# Fitting a minibinder to an archaeal TIGR00269 protein

The target was a TIGR00269 family protein, or possibly one domain of it, from unclassified Candidatus Micrarchaeota. Its binding site was a mostly helical patch of leucines and phenylalanines, bordered by polar and charged side chains.

Target sequence: MKTMVECIRCGKEAVVELRYCKEDLCQYCFKELFEKRVWKANKDFSLVTRGDRIVVGVSGGKDSSALLFVLHKMAKKIGDVEIIPVLVNEGIEGYRNKAIEKARELCEKLGYELNIVSYKETVGFSMDEVMKVRGPNGHKSCTYCGVFRKNGLNQAALDFKANKLAIGHNADDTSQTFLMNLLRNETHRITKFGSQTSEEEGLVKRIKPLIYCLEKECAWYCEAAELPYYLGECPYANESFRGESKEFLNELEEKYPGVKFNLLHSFLSIQEELKKNPVEEKPFLKCASCGNPCAGVKCKKCEFVEELTSKKNASKS

Starting minibinder, 65 residues: GFPFLSEAMLFVFLFFLMWLARKTGDDEMLERLRKMEREGTYRNQRRFMRVAREFHRELRRARRR

Computed backbone of the complex, before any changes:
Amino acid sequence: MKTMVECIRCGKEAVVELRYCKEDLCQYCFKELFEKRVWKANKDFSLVTRGDRIVVGVSGGKDSSALLFVLHKMAKKIGDVEIIPVLVNEGIEGYRNKAIEKARELCEKLGYELNIVSYKETVGFSMDEVMKVRGPNGHKSCTYCGVFRKNGLNQAALDFKANKLAIGHNADDTSQTFLMNLLRNETHRITKFGSQTSEEEGLVKRIKPLIYCLEKECAWYCEAAELPYYLGECPYANESFRGESKEFLNELEEKYPGVKFNLLHSFLSIQEELKKNPVEEKPFLKCASCGNPCAGVKCKKCEFVEELTSKKNASKS
Amino acid sequence: GFPFLSEAMLFVFLFFLMWLARKTGDDEMLERLRKMEREGTYRNQRRFMRVAREFHRELRRARRR
């Protein structure tokens, strides 16, 4: 008979194996470990403080579900912290409705009202429409989606007068982003990634409470805490090199447990080094079309909307 | 350019590029990267990042088709 693997901390039946630290844990000790990592990120980066009004980006997926729940618990413990869940609906048929159902279920469980902002209402296109209109010379799906989601979340945070915007980026996301920044030779993006960003006029400060948590640990946490989430995959996900970096890092982590955390710590060290010798930052300008902060005459959101509108009108001819 | 990367980070990034070359069937780039590993020339960060940018441009062109 195969013997039960015991939780190293309490002796109950282990349900997860953390190979990077050689611990087998039961669901209760694992939940505690996960939450302690969130508190460590909070301590290291001063993420949540009394008086905060935080918009939380929810998607119905595992990361955003774990994010909302840990922030809910933190807000209750800290006191005088307001949590406002917001979902940006990109309008992907068959995918987003199921994710919205799970996000609503979670919000109801925690006593929040889910606020929904749609791409269609804010930029005039759903992602399904973007993909039909963009043509062969258009950008990849993740480029449009990333710009529109960032715009929608930031605007919602401004509308709610939030001083912080929480997003469910995890250690895997950070490691993948680091490799992509290296591949693209994009030094400036390193200073923008981390547990929080600098405050800029018209941009709400973003916080990343899950930065010390692995992607699969977010899924295990949702299961251990009995949180609803949607497991489905975005039908457009296969268009980016992020999929390759994710696959590579998963394979590398299997051979060398802890490598994702090593990459994360290296990224944070490089980020600190870059902050000691900051490049000259140009002041943000205001977009001539919408008034949002941008680096040039027109923000990427407005550039993309103009591109897509022009392509849509030409196809009617 | 990128700040000074540790030898360990350059090695992980080299393995990532070799993995990509293998996955996409780019035997010529894979051999170039293997040569850089054997000779240790990936430690010359400026030269290594130049090769990485060249490969990235090739990958983008292949994906647009």
């Amino acid at each position: 008979m195969k013997t039960m693997v015991e939780c190293i901390r309490c002796g109950k039946e282990a349900v997860v194996e953390l190979r990077y630290c050689k611990e087998d844990l039961c669901q209760y000790c694992f939940k505690e470990l996960f939450e302690k990592r969130v508190w460590k990120a909070n301590k290291d980066f001063s993420l949540v403080t009394r008086g905060d009004r935080i918009v939380v980006g929810v998607s119905g997926g595992k990361d955003s579900s774990a994010l909302l729940f840990v922030l809910h618990k933190m807000a209750k413990k800290i006191g005088d912290v307001e949590i406002i869940p917001v979902l940006v609906n990109e309008g992907i048929e068959g995918y987003r409705n199921k994710a919205i159902e799970k996000a609503r279920e979670l919000c109801e469980k925690l006593g929040y009202e889910l606020n929904i902002v749609s791409y269609k209402e804010t930029v005039g296109f759903s992602m399904d429409e973007v993909m039909k209109v963009r043509g062969p010379n258009g950008h990849k799906s993740c480029t449009y989606c990333g710009v529109f989601r960032k715009n929608g979340l930031n605007q919602a945070a401004l509308d709610f007068k939030a001083n912080k915007l929480a997003i469910g980026h995890n250690a895997d996301d950070t490691s993948q982003t680091f490799l992509m920044n290296l591949l693209r030779n994009e030094t400036h993006r390193i200073t923008k990634f981390g547990s929080q960003t600098s405050e800029e006029e018209g941009l709400v400060k973003r916080i990343k409470p899950l930065i010390y948590c692995l992607e699969k640990e977010c899924a295990w946490y949702c299961e251990a805490a009995e949180l609803p989430y949607y497991l489905g995959e975005c039908p457009y996900a296969n268009e980016s090199f992020r999929g390759e970096s994710k696959e590579f890092l998963n394979e590398l982590e299997e051979k060398y447990p802890g490598v994702k955390f090593n990459l994360l710590h290296s990224f944070l060290s490089i980020q600190e080094e870059l902050k000691k010798n900051p490049v000259e930052e140009k002041p943000f300008l205001k977009c001539a079309s919408c008034g949002n902060p941008c680096a040039g005459v027109k923000c990427k959101k407005c550039e993309f909307v103009e591109e897509l509108t022009s392509k849509k009108n030409a196809s009617k001819s | 350019g990128f700040p000074f990367l540790s030898e360990a980070m350059l090695f992980v990034f080299l393995f990532f590029l070799m993995w990509l070359a293998r996955k996409t069937g780019d035997d010529e780039m894979l051999e170039r990267l293997r040569k850089m590993e054997r000779e240790g020339t990936y430690r010359n960060q400026r030269r290594f990042m130049r090769v990485a940018r060249e490969f990235h441009r090739e990958l983008r062109r292949a994906r647009r088709r």

All structures and outcomes here were predicted by a structural model, and none was verified by experiment. Each mutant was made from the best design so far, called the template.

## Helix 3 and the face of helix 1

The first mutant carried A52Y in binder helix 3, where the alanine had no lasting target contact. It was predicted to bind far worse and had no reliable placement on the target. A tyrosine may have been too bulky here.

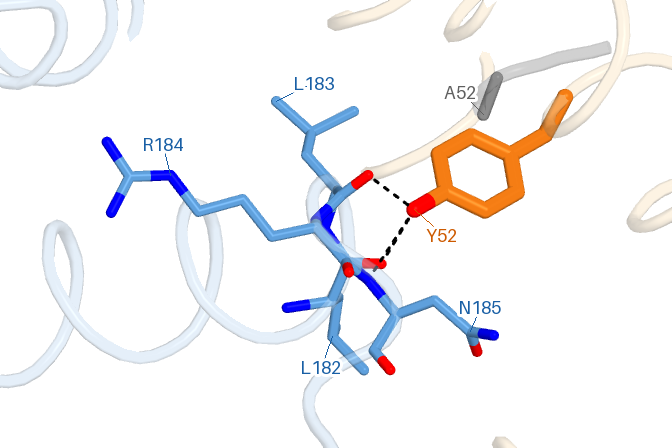
Binder substitution A52Y near target L182, L183, R184 and N185, with the old side chain gray, the new one orange and target residues blue. The close-ups each come from a single predicted structure, whose polar contacts are dashed; a bond that most other predictions lack is treated as absent in the text.

F13W+L59G changed binder F13, which lay against target L182 and L183, and binder L59, which met target F241. The pair was expected to make binding much weaker, and no dependable complex emerged. Crowding by tryptophan or a helix loosened by glycine could have been responsible.

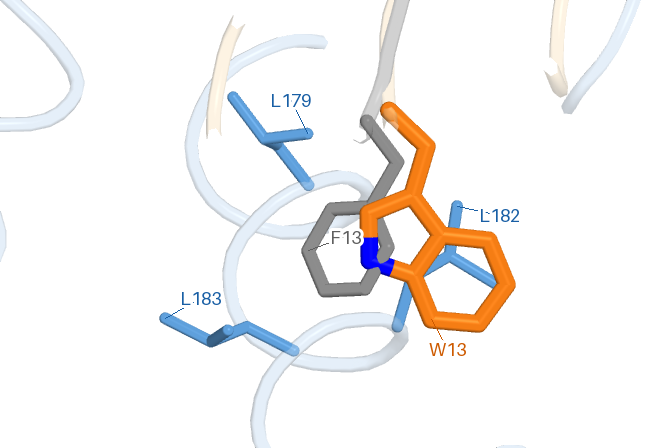
F13W beside target L179, L182 and L183.

W19L replaced a helix 1 tryptophan that rested on target E244, E247 and F248 and hydrogen-bonded to E251. The complex was predicted to form far less readily, and its geometry became uncertain. Leucine perhaps covered too little of this surface. The starting design remained the template.

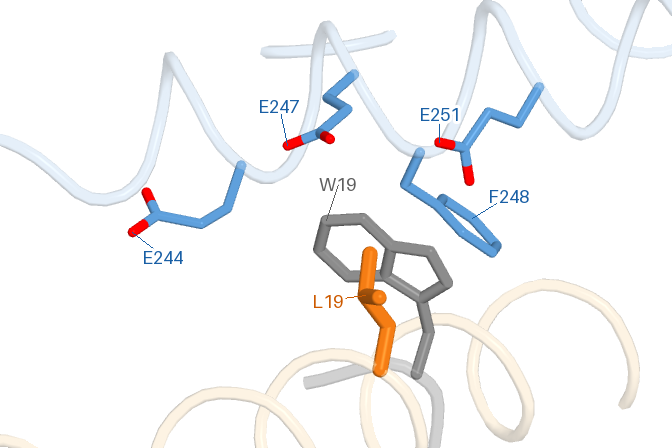
W19L among target E244, E247, F248 and E251.

V12I+W19F changed the same tryptophan along with binder V12, which touched target L263. The pair was predicted to benefit binding and became the template. F19 kept the packing without the hydrogen bond, while I12 reached target L252 and V259 as well as L263. A flat ring at position 19 seemingly mattered more than the hydrogen bond, though neither substitution could be credited alone.

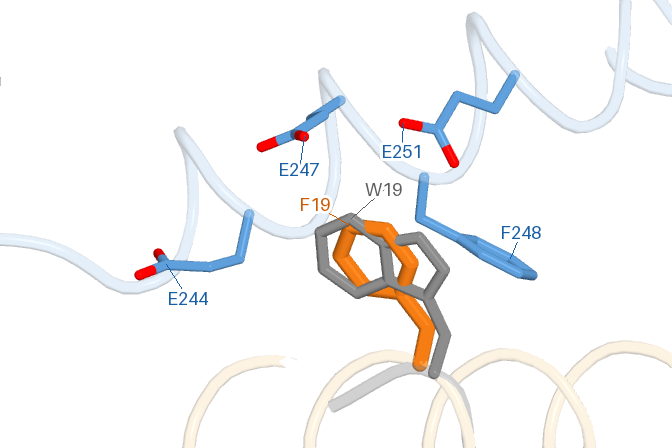
W19F against target E244, E247, F248 and E251.

M9L+I12V shortened that isoleucine again and replaced binder M9, which contacted target F178, L263 and S266. Predicted binding was about the same, and the template was kept. L9 retained only F178, and V12 lost V259. Either those contacts mattered little or the substitutions offset each other.

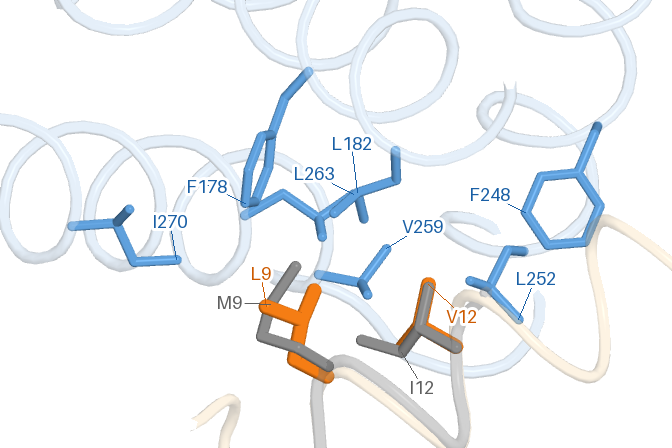
M9L+I12V with target F178, L182, F248, L252, V259, L263 and I270.

## Charge and packing along helix 1

K23Q removed a binder lysine that formed a salt bridge with target E247. It was expected to weaken binding and was dropped. Glutamine only grazed E247, suggesting that the attraction between opposite charges had been useful.

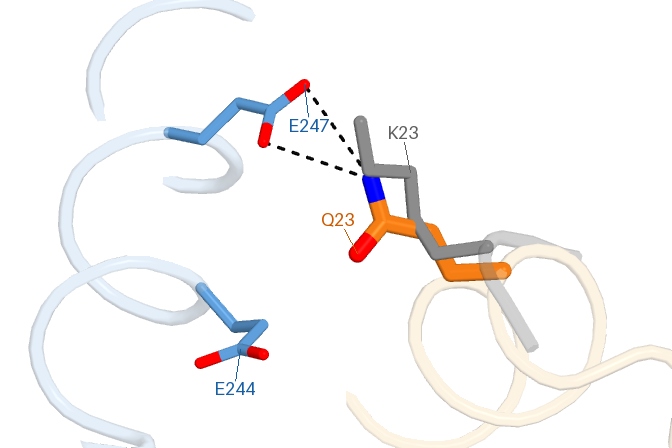
K23Q near target E244 and E247.

L17D replaced a binder leucine that just brushed target L183. The modelled complex formed far less readily. Aspartate also brushed L183, but contacts shifted elsewhere: binder F13 and F16 gained partners, while F2, P3 and L20 lost some. The likely cost was a charge beside a greasy surface, from a residue that also suits helices poorly.

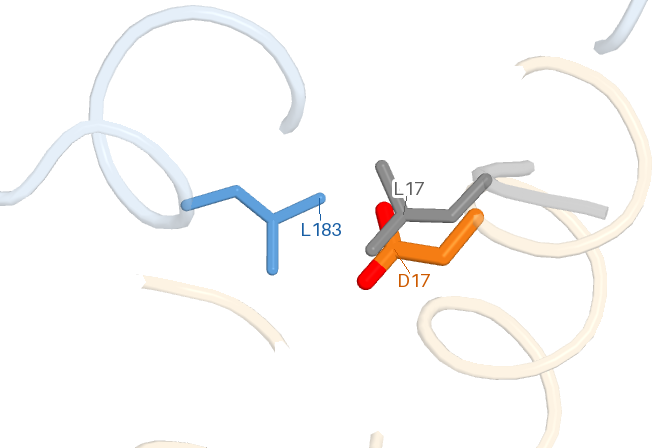
L17D next to target L183.

F16N+L20F altered binder F16, seated against target L179, S245 and F248, and binder L20, which touched target L183 and E244. The pair was predicted to be highly detrimental, leaving no trustworthy bound arrangement, and the template stood. A polar asparagine in a hydrophobic hollow could explain this, as could an oversized ring at position 20.

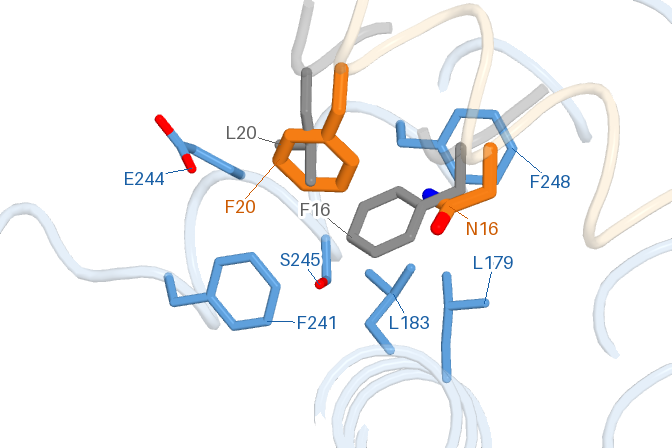
F16N+L20F among target L179, L183, F241, E244, S245 and F248.

F11W+F15R replaced two binder phenylalanines: F11 had no consistent target contact, and F15 leaned on target F248. This mutant was predicted to bind better and became the template. W11 reached target Y256, while R15 kept the F248 contact despite lying near the positive charge of target K255. The added aromatic contact may have helped, but the substitutions were not tested separately.

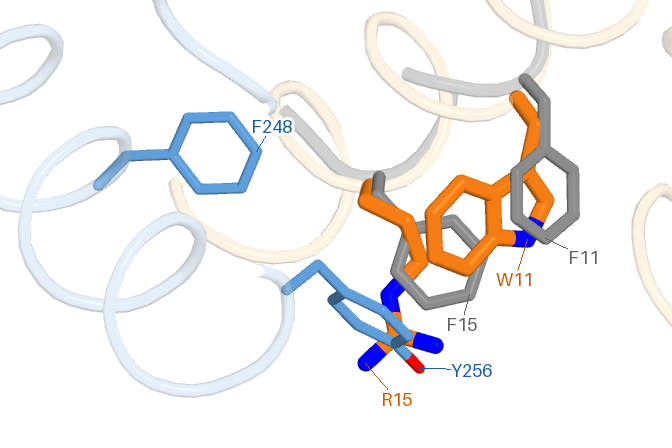
F11W+F15R beside target F248 and Y256.

I12L+F19S changed binder I12, which touched target L252, V259 and L263, and the binder ring covering target E244, E247 and F248. The pair was expected to make binding far weaker. L12 lost L263, and S19 kept only F248. Together with W19L, this suggested a need for an aromatic residue at position 19, although the altered branching at position 12 may also have hurt.

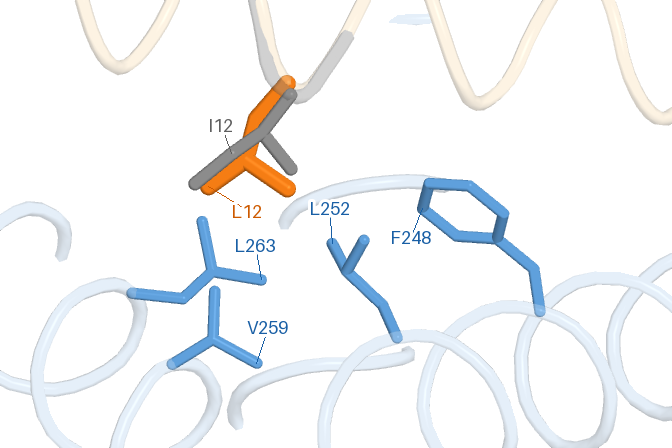
I12L among target F248, L252, V259 and L263.

I12V+F13D changed the same isoleucine and the binder phenylalanine lying on target L182 and L183. The complex was computed to form much less readily, so the template stayed. V12 now touched target F248 and L252, and both D13 and binder L20 lost target L183. Since I12V had been tolerated alongside M9L, a charge pressed against leucines was the likelier culprit.

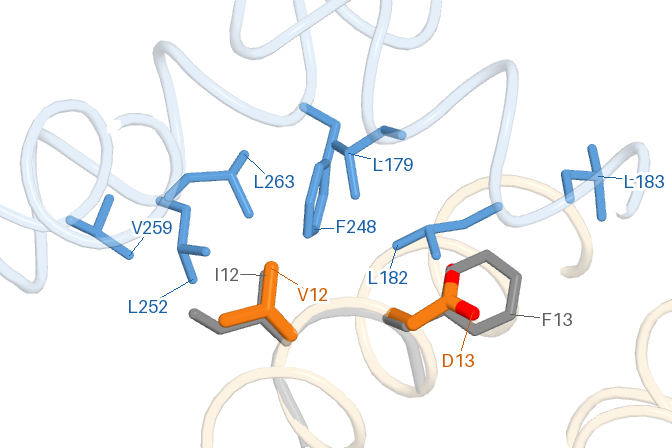
I12V+F13D with target L179, L182, L183, F248, L252, V259 and L263.

## The N-terminal loop and helix 3

F2L+R53T replaced binder F2, which nestled among target N181, L182, N185, E186, T187 and I190, and binder R53, which met target N185. The pair was predicted to be roughly neutral and was not kept. L2 held only T187, T53 scarcely reached N185, and binder H56 gained target F241. The contacts did not explain why so much packing was dispensable.

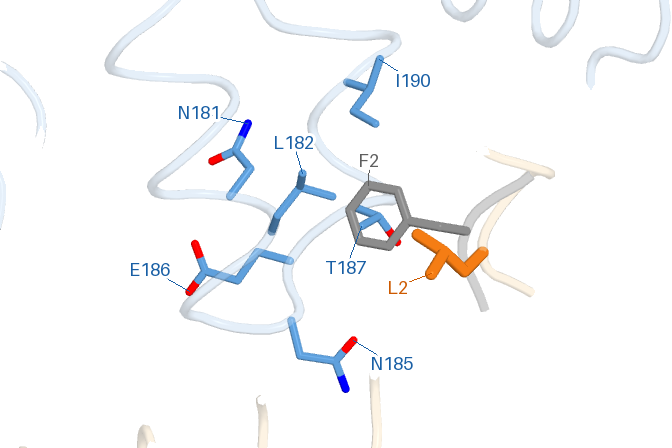
F2L amid target N181, L182, N185, E186, T187 and I190.

G1T+M49L changed binder residues that lightly touched target T187 and L182, respectively. This mutant was predicted to bind about as well as the template, which was retained. T1 still skimmed T187, and L49 had no persistent target contact. Both positions were probably peripheral.

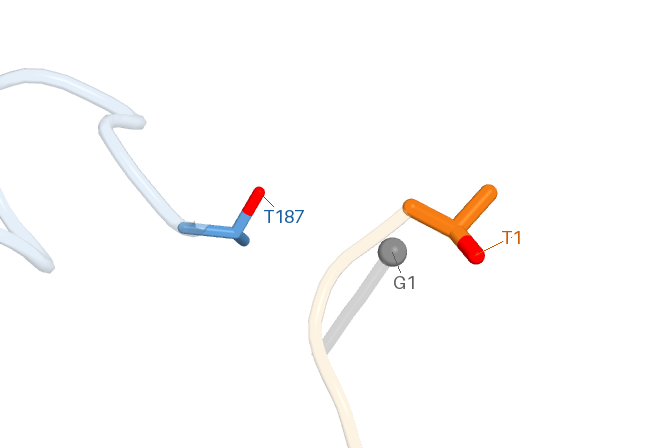
G1T near target T187.

## Side-chain size on helix 1

I12M+L20I replaced binder I12, against target L252, V259 and L263, and binder L20, against target L183 and E244. The pair was expected to weaken binding and was set aside. M12 lost V259, and I20 kept only a glancing contact with L183. Both were still hydrophobic, so shape probably mattered at one or both positions.

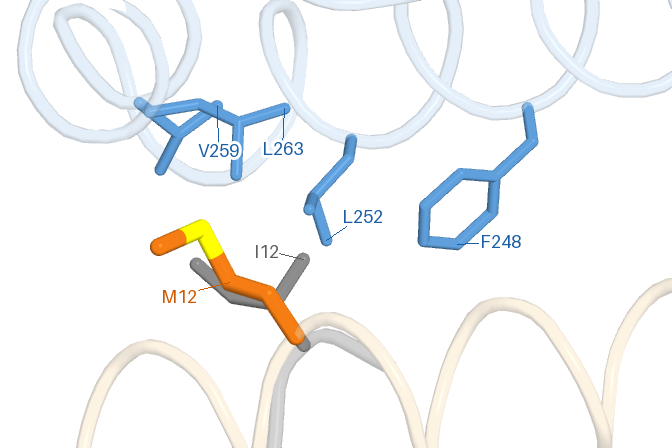
I12M among target F248, L252, V259 and L263.

M9A trimmed the binder methionine, which in this template touched target L263 and S266. The complex was predicted to form more readily, and the substitution was carried forward. Alanine hardly reached either residue, but binder L5 gained target I270 and binder W11 gained target L252. A small, helix-favoring residue may have let its neighbors settle closer, which the bulkier leucine tried earlier might not have allowed.

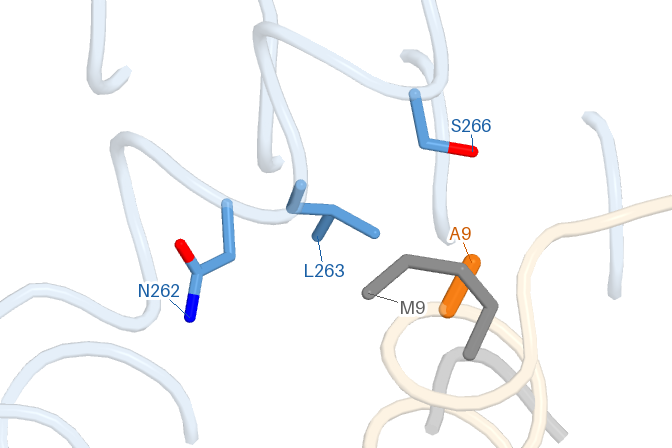
M9A beside target N262, L263 and S266.

F16L removed the binder ring that sat against target L179, S245 and F248. It was predicted to be detrimental to binding and was not adopted. L16 lost S245, and binder F19 and L20 both lost target E244, although new contacts appeared elsewhere. Leucine apparently filled this hollow less well than phenylalanine.

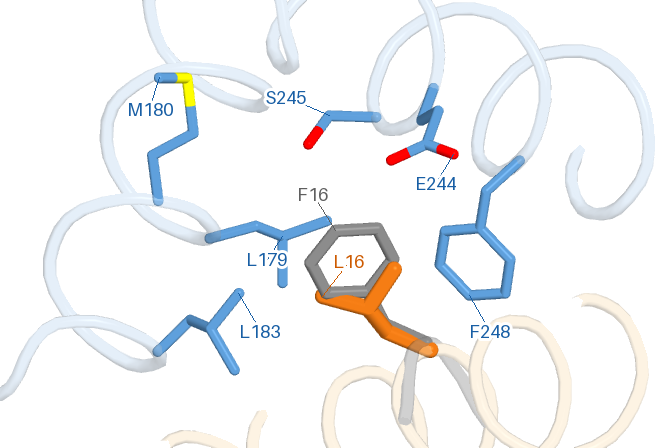
F16L among target L179, M180, L183, E244, S245 and F248.

## The interface as a whole

The best design carried M9A+F11W+V12I+F15R+W19F. It was predicted to bind far better than the starting design, with a confidently modelled interface.

Final sequence: GFPFLSEAALWIFLRFLMFLARKTGDDEMLERLRKMEREGTYRNQRRFMRVAREFHRELRRARRR

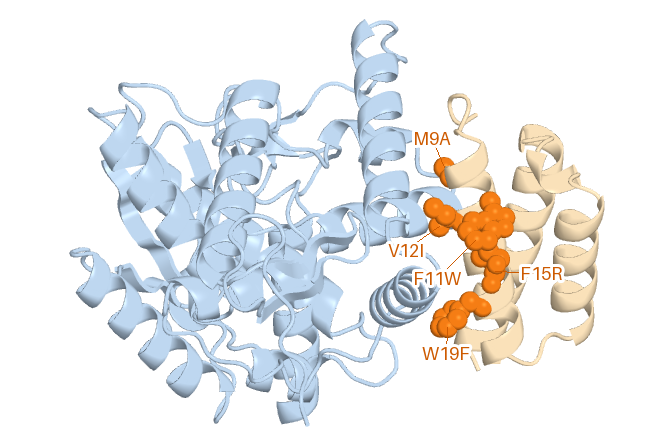
The final complex, with the target pale blue, the binder pale orange and side chains that differ from the start shown as orange spheres.

The predictions favored a closely fitted hydrophobic face on binder helix 1. At its center were F13 on target L182 and L183, F16 between target L179 and F248, and an aromatic residue at position 19 across target E244, E247 and F248. Binder I12 and L20 extended that face, while a positive charge at position 23 paired with target E247.

They also favored a small alanine at binder position 9, and W11 and R15 as a pair. Binder F2 and R53 tolerated replacement together, as did G1 and M49. On helix 3, H56, L59 and R63 touched the target, but their individual worth was not tested. The changes to avoid were aspartate beside target L182 and L183, loss of the rings at binder positions 16 and 19, loss of the salt bridge at position 23, and a bulky tyrosine at position 52.